# Designing a minibinder for a Bacteroidota 2OG-Fe(II) oxygenase

A loop tyrosine, offering both an aromatic face and a hydroxyl group, was the landmark of this site. It belonged to the target, a 2OG-Fe(II) oxygenase superfamily protein from Bacteroidota, possibly represented here by a single domain. The binder was a 93-residue miniprotein. All structures were predicted, and all effects on binding were computed from them rather than measured.

Target sequence: MKATELKKNIFLIEDFWSADQCDDYIQKTEALGYEPATIQTDNGPRLVDFVRNNNRVVYKDFELAQRLWEDVKSYAPREIGESVAVGLNEQFRFYRYQPGQQFKKHRDQSYIRNSNEASYFTFMIYLNDEFKGGATTFNDVVVEPQKGSALIFYHYLEHEGTEVLEGTKYVLRTDIMFRLKR

Starting binder: DDEEVKIIVVVINMDDPSETKVVEAEIEDEGDVVTITVDLNGKEHEITIKLIDKDADDHPKVEVDAPDAKVQTPNDDDDDDLEPMVHVLVPDD

That tyrosine was the target's Tyr156, which initially met the binder's Gln72, His87 and Leu89. A script chose the mutations, and each variant was built on and compared with the incumbent, the best design so far. Mutated positions always belong to the binder.

## 1. Positions 20 and 89

Methionine in place of Thr20, with valine in place of Leu89, seemed to enhance predicted affinity. On strand 2, threonine had reached only the target's Gly81, whereas methionine also lay against Ile80 and Tyr120, plausibly burying more nonpolar surface. Val89, on strand 7, still touched the target's Tyr156, although the binder's Gln72 lost its hold on that residue. Neither mutation was tested alone, and both entered the incumbent.

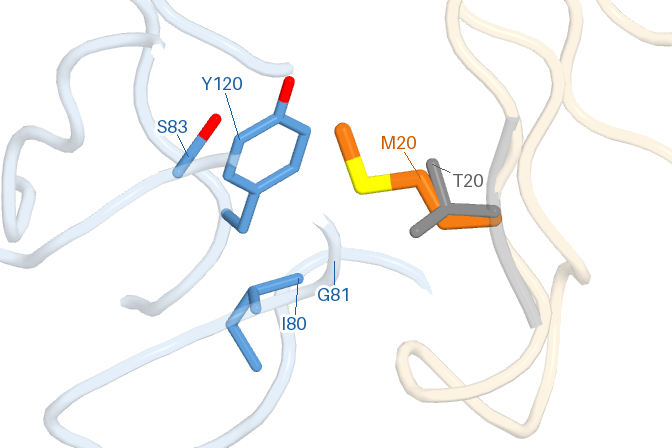
Methionine in place of Thr20 beside the target's Ile80, Gly81 and Tyr120, with the old side chain gray, the new one orange and target residues blue. In every panel, a dashed line is a polar contact in that particular model; a bond that most other predictions lack is treated as absent in the text.

## 2. Positions 24, 75 and 87

With lysine in place of Glu24, aspartate in place of Asn75 and tryptophan in place of His87, the binder was predicted to bind far more weakly. On strand 7, histidine had hydrogen-bonded to the target's Tyr156. Tryptophan kept Ile112 and Tyr120 as neighbours, even bonding to the latter, but lost Tyr156, perhaps because its larger ring fitted differently. Lys24 gave up a faint contact with the target's Arg182, and Asp75 only grazed Gln40. The incumbent stood.

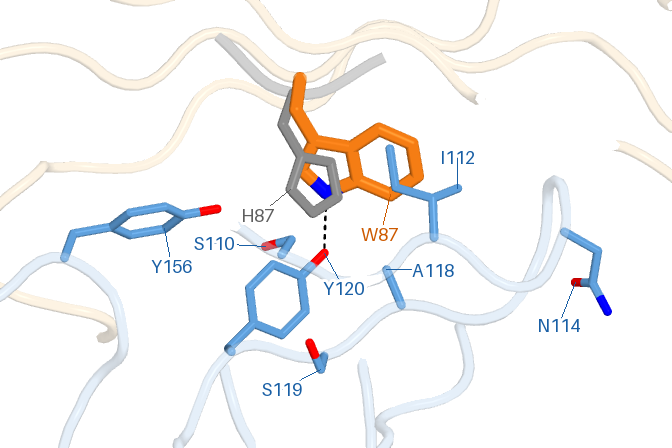
Tryptophan in place of His87, with the target's Ile112, Ala118, Tyr120 and Tyr156.

## 3. Positions 55 and 72

For binding, asparagine in place of Asp55 with glutamate in place of Gln72 was predicted to be beneficial. Residue 55 stayed clear of the target. On strand 6, glutamate kept glutamine's hydrogen bond to the backbone of the target's Ser110 and restored one to Tyr156, while the binder's His87 gained a bond to Tyr120. A carboxylate is a strong acceptor for backbone amides and hydroxyls, making Glu72 the likelier contributor. Both mutations were carried forward.

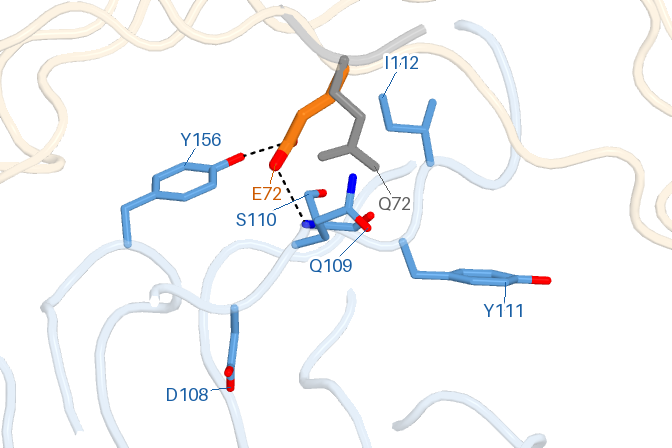
Glutamate in place of Gln72, with the target's Gln109, Ser110, Ile112 and Tyr156.

## 4. Positions 76 and 86

Glutamate in place of Asp76, with isoleucine in place of Val86, had essentially no expected effect on affinity. Neither acid at loop position 76 engaged the target, and the extra carbon at position 86 merely brushed its Ile112. The incumbent was retained.

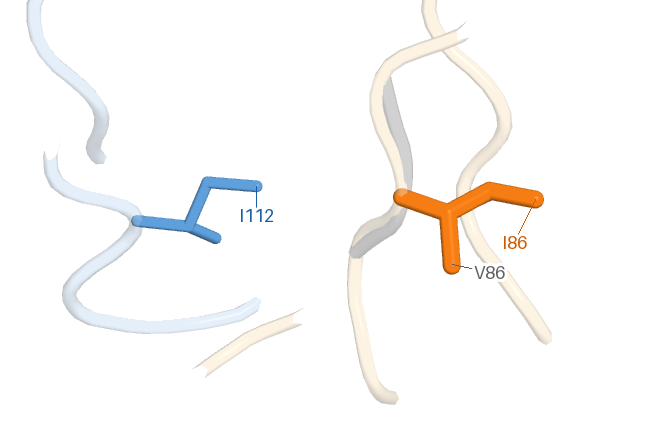
Isoleucine in place of Val86, near the target's Ile112.

## 5. Positions 15 and 87

With tyrosine in place of Asp15 and glutamine in place of His87, the modelled association deteriorated. Glutamine reproduced histidine's hydrogen bonds to the target's Ser110, Tyr120 and Tyr156. Tyrosine, being uncharged, could not replace the salt bridge from the binder's loop to the target's Arg107. That loss was the more visible explanation, though glutamine could not be cleared. Both mutations were dropped.

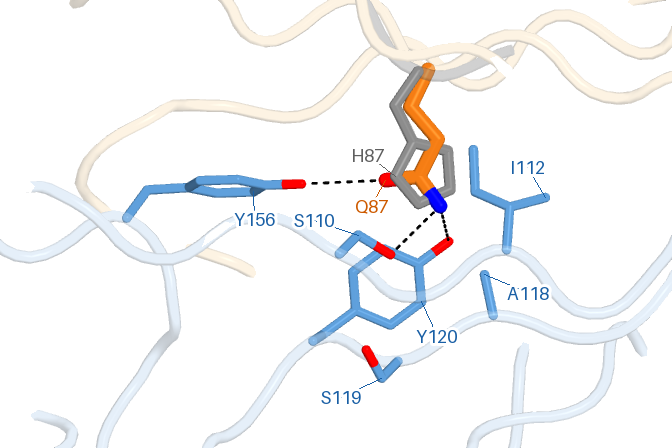
Glutamine in place of His87, with the target's Ser110, Ile112, Tyr120 and Tyr156.

## 6. Positions 12 and 85

Valine in place of Ile12, with leucine in place of Met85, seemed to leave predicted affinity intact. On strand 1, the shorter valine withdrew from the target's Tyr120 and only skimmed Tyr154. Leucine, on strand 7, kept the target's Ile112 and Ser115 but missed Asn116 and Leu180. New polar contacts, including a salt bridge from the binder's Glu83 to the target's Arg182, may have compensated. The incumbent remained.

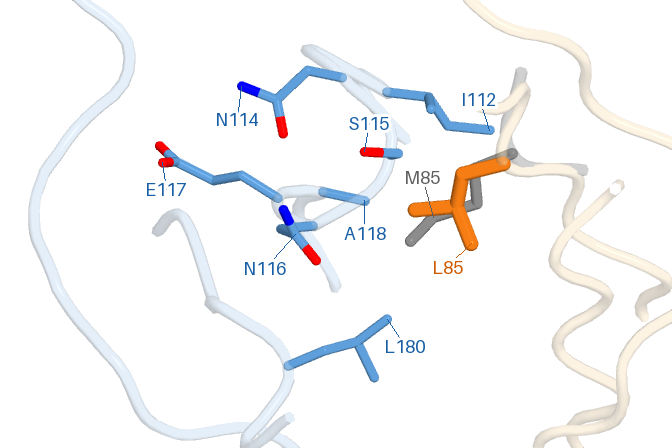
Leucine in place of Met85, with the target's Ile112, Ser115, Asn116 and Leu180.

## 7. Positions 72 and 83

Following the introduction of lysine in place of Glu72 and leucine in place of Glu83, computed binding was much weaker. Lysine, a donor rather than an acceptor, bonded to the target's Gln109 instead of Ser110 and Tyr156, and the binder's His87 also lost its bond to Tyr156. On strand 7, nonpolar leucine forfeited the hydrogen bond to the target's Ser115. Either disruption could have been costly, and the variant was discarded.

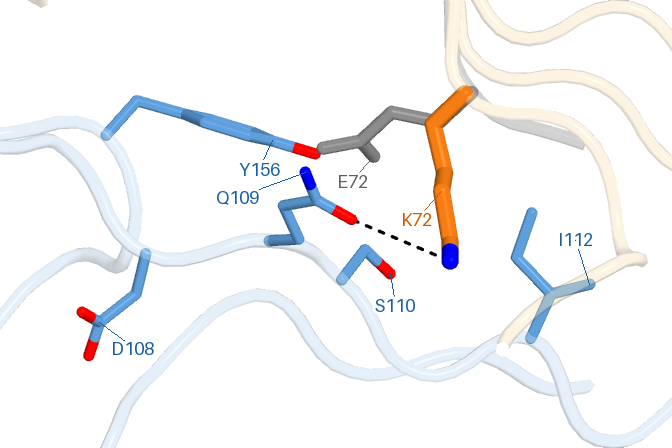
Lysine in place of Glu72, with the target's Gln109, Ser110, Ile112 and Tyr156.

## 8. Positions 36, 76 and 77

For binding, leucine in place of Ile36, glutamate in place of Asp76 and valine in place of Asp77 were together predicted to be neutral. Residues 36 and 76 had no lasting contact with the target. Valine surrendered a hydrogen bond to the target's Tyr111, while the binder's Asn75 gained one to the backbone of Ile112, possibly an even exchange within this loop. Nothing was carried forward.

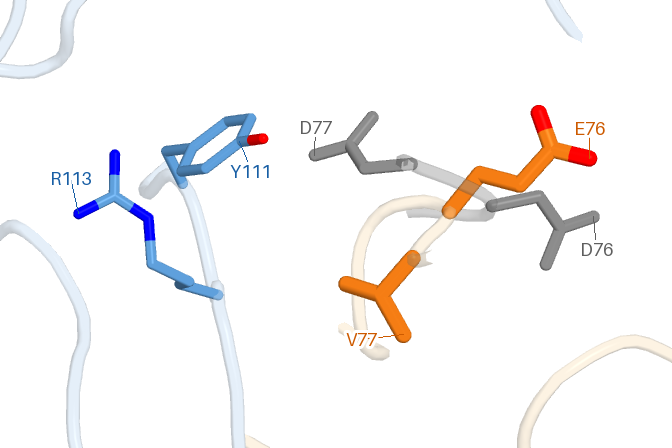
Glutamate in place of Asp76 and valine in place of Asp77, near the target's Tyr111 and Arg113.

## 9. Positions 72, 75 and 87

The expected effect of histidine in place of Glu72, methionine in place of Asn75 and valine in place of His87 was strongly detrimental. His72 rested against the target's Gln109, Ser110 and Tyr156 without hydrogen-bonding to them. Val87, with no polar group, kept only Ile112, and Met75 lay against the target's Gln40. The disappearance of the hydrogen bonds around Ser110, Tyr120 and Tyr156 suggested that touching this patch was not enough. The incumbent stayed.

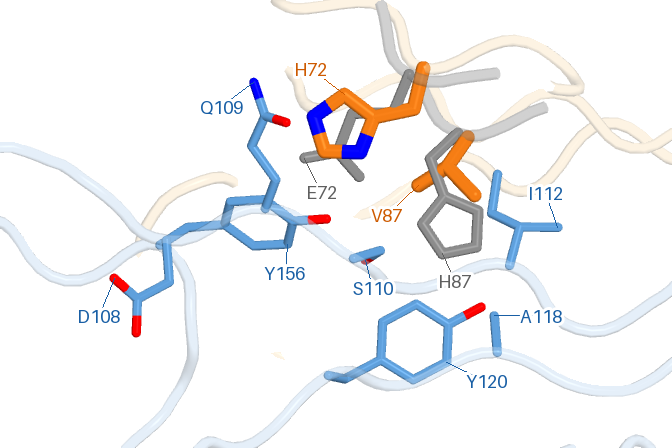
Valine in place of His87 and histidine in place of Glu72, with the target's Ser110, Ile112, Tyr120 and Tyr156.

## 10. Positions 13 and 86

With leucine in place of Asn13 and alanine in place of Val86, the predicted association worsened. Residue 13, on strand 1, bonded to the target's Tyr154 through its backbone, so leucine preserved that link. Residue 86 engaged the target in neither form, although the neighbouring Met85 lost the target's Asn116 and Leu180. The mutated residues' own contacts did not explain the decline, and neither change was kept.

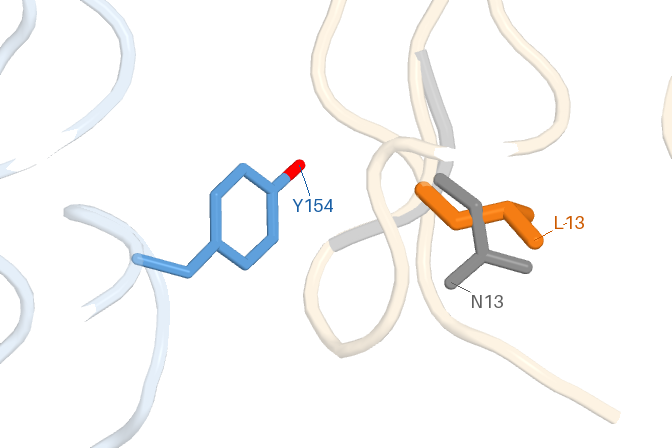
Leucine in place of Asn13, beside the target's Tyr154.

## 11. Positions 8, 74 and 83

Tryptophan in place of Ile8, phenylalanine in place of Pro74 and tyrosine in place of Glu83 seemed to diminish predicted affinity. On strand 1, residue 8 traded the target's Ser115 for Arg182, while loop residue 74 traded Ile112 for Asn114. Tyr83 lost glutamate's hydrogen bond to Ser115. The bulky rings may have suited this largely polar surface poorly, but their separate effects were unresolved. The incumbent stood.

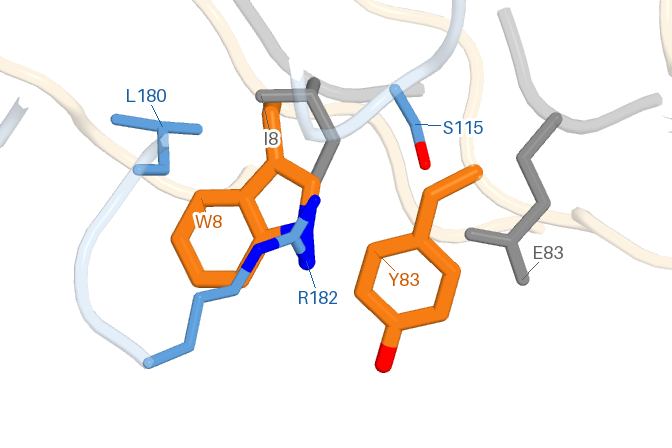
Tryptophan in place of Ile8 and tyrosine in place of Glu83, with the target's Ser115, Leu180 and Arg182.

## 12. Positions 14 and 89

Given valine in place of Met14 and tyrosine in place of Val89, the binder was expected to bind far more weakly. Tyr89 kept the target's Tyr156 and added a hydrogen bond to Ser110. Loop residue 14, however, left the target's Arg107 for Tyr156, the Asp15 salt bridge to Arg107 broke, and the binder's Ile12 lost Tyr154. These losses apparently outweighed the new contacts, and the variant was set aside.

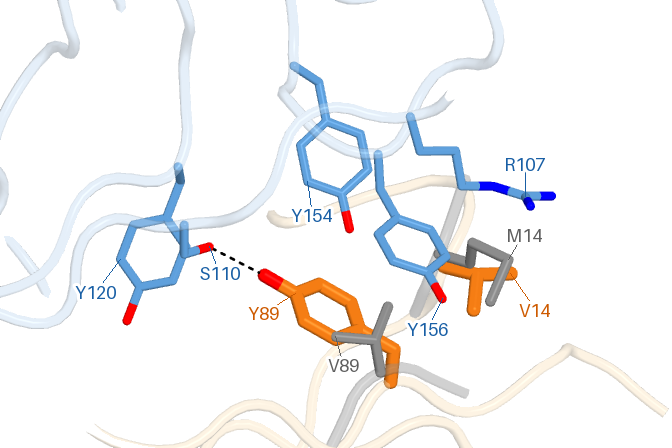
Valine in place of Met14 and tyrosine in place of Val89, with the target's Arg107, Ser110, Tyr154 and Tyr156.

## 13. Positions 17 and 87

For binding, methionine in place of Pro17 with tryptophan in place of His87 was predicted to be highly detrimental. The binder could not be placed reliably, so its new contacts were unknown. In the incumbent, the rigid loop proline had nestled against the target's Asn9, Ile80, Phe121 and Tyr154, and histidine had bonded within the Ser110 patch. Disturbing both regions may have left too little to fix an orientation. Neither mutation was adopted.

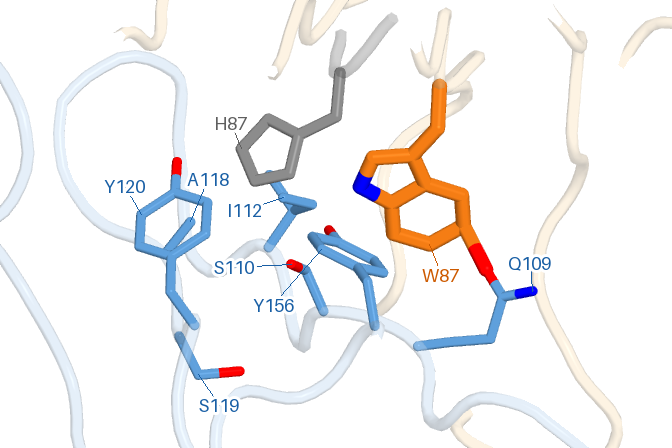
Tryptophan in place of His87, drawn with the target's Ser110, Ile112, Tyr120 and Tyr156.

## 14. Positions 58, 76 and 84

The expected effect of valine in place of Asp58, glutamate in place of Asp76 and methionine in place of Pro84 was beneficial. Glu76 now formed a salt bridge with the target's Arg113 and a hydrogen bond with Tyr111, despite lying near the like-charged Glu90. The binder's Asn75 also bonded to the backbone of the target's Ile112.

Val58 stayed off the interface, and Met84, like proline, only grazed the target's Ser115. Yet Glu76 had found no partner in variants 4 and 8, so its companions may have helped position the loop, perhaps by removing proline's backbone constraint. All three mutations entered the incumbent.

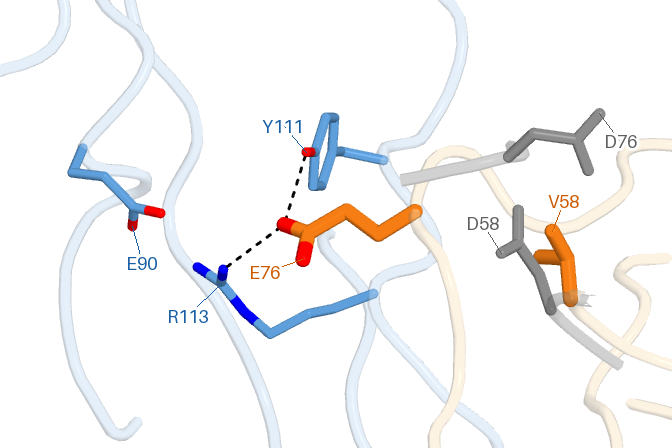
Glutamate in place of Asp76 and valine in place of Asp58, with the old binder laid onto the new pose and the target's Glu90, Tyr111 and Arg113 drawn.

## 15. Positions 19 and 30

With lysine in place of Glu19 and aspartate in place of Glu30, the modelled association seemed to hold. Neither position, on strand 2 and in a loop respectively, engaged the target before or after, which probably explained why even a charge reversal passed unnoticed. The incumbent was unchanged.

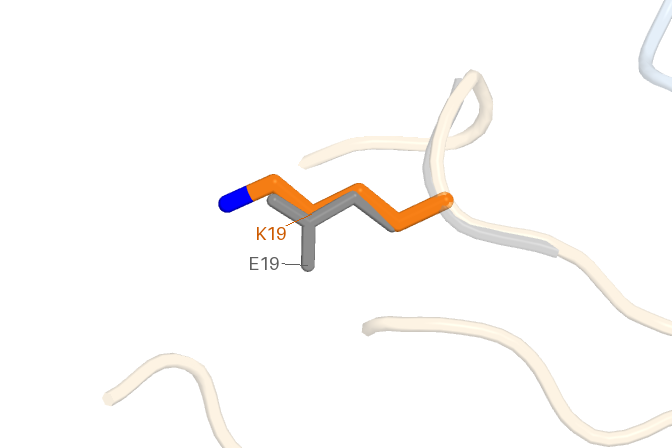
Lysine in place of Glu19, with no target residue close enough to draw.

## 16. Positions 68 and 70

Glycine in place of Asp68, with valine in place of Lys70, seemed to leave computed affinity intact. Loop residue 68 remained away from the target. On strand 6, valine lost lysine's contact with the target's Gln109, which therefore appeared dispensable. Neither mutation was kept.

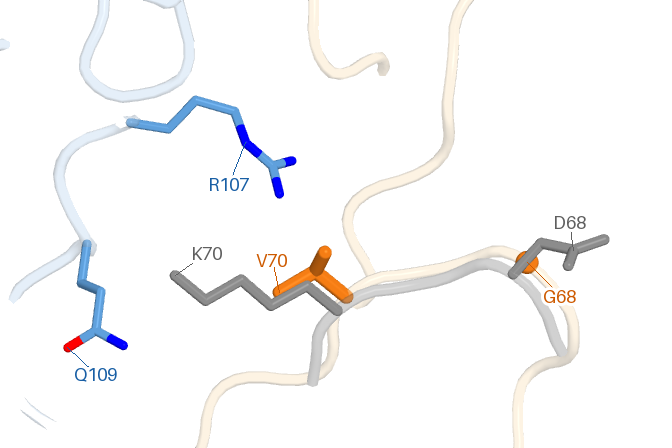
Valine in place of Lys70 and glycine in place of Asp68, with the target's Arg107 and Gln109.

## The resulting design

The best design was variant 14, which carried Met20, Asn55, Val58, Glu72, Glu76, Met84 and Val89. Its interface was modelled with confidence, and its predicted binding was far better than that of the starting binder.

Final binder: DDEEVKIIVVVINMDDPSEMKVVEAEIEDEGDVVTITVDLNGKEHEITIKLIDKNADVHPKVEVDAPDAKVETPNEDDDDDLEMMVHVVVPDD

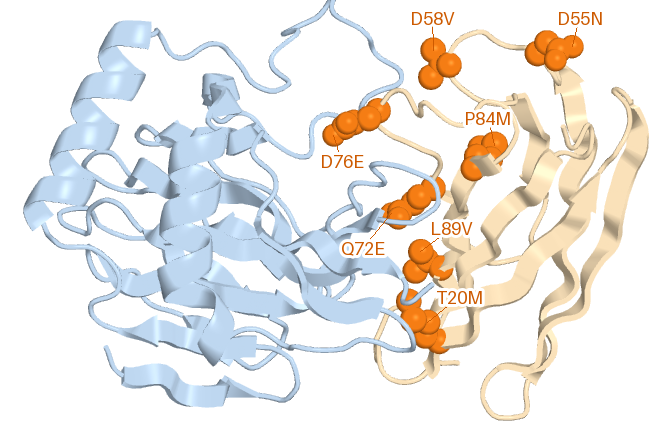
The final complex, with the target pale blue, the binder pale orange and side chains that differ from the start as orange spheres.

## What this target wanted from a binder

The predictions favored polar partners for the target's Ser110, Tyr120 and Tyr156: an acceptor such as glutamate at binder position 72, and histidine at 87. They also favored acids, with Asp15 facing the target's Arg107, Glu83 facing Ser115 and, given a suitable loop arrangement, Glu76 facing Arg113.

Nonpolar binder residues completed the favored interface. Met14 lay against the target's Arg107, Pro17 against Ile80 and Tyr154, Met20 against Ile80 and Tyr120, and the small Val89 against Tyr156. Positions 12 and 85, together, tolerated similar aliphatic side chains.

The predictions argued against lysine or histidine at 72, tryptophan or valine at 87, leucine or tyrosine at 83, and changes that broke the salt bridge to the target's Arg107. Because mutations always came in groups, each of these preferences remained an inference.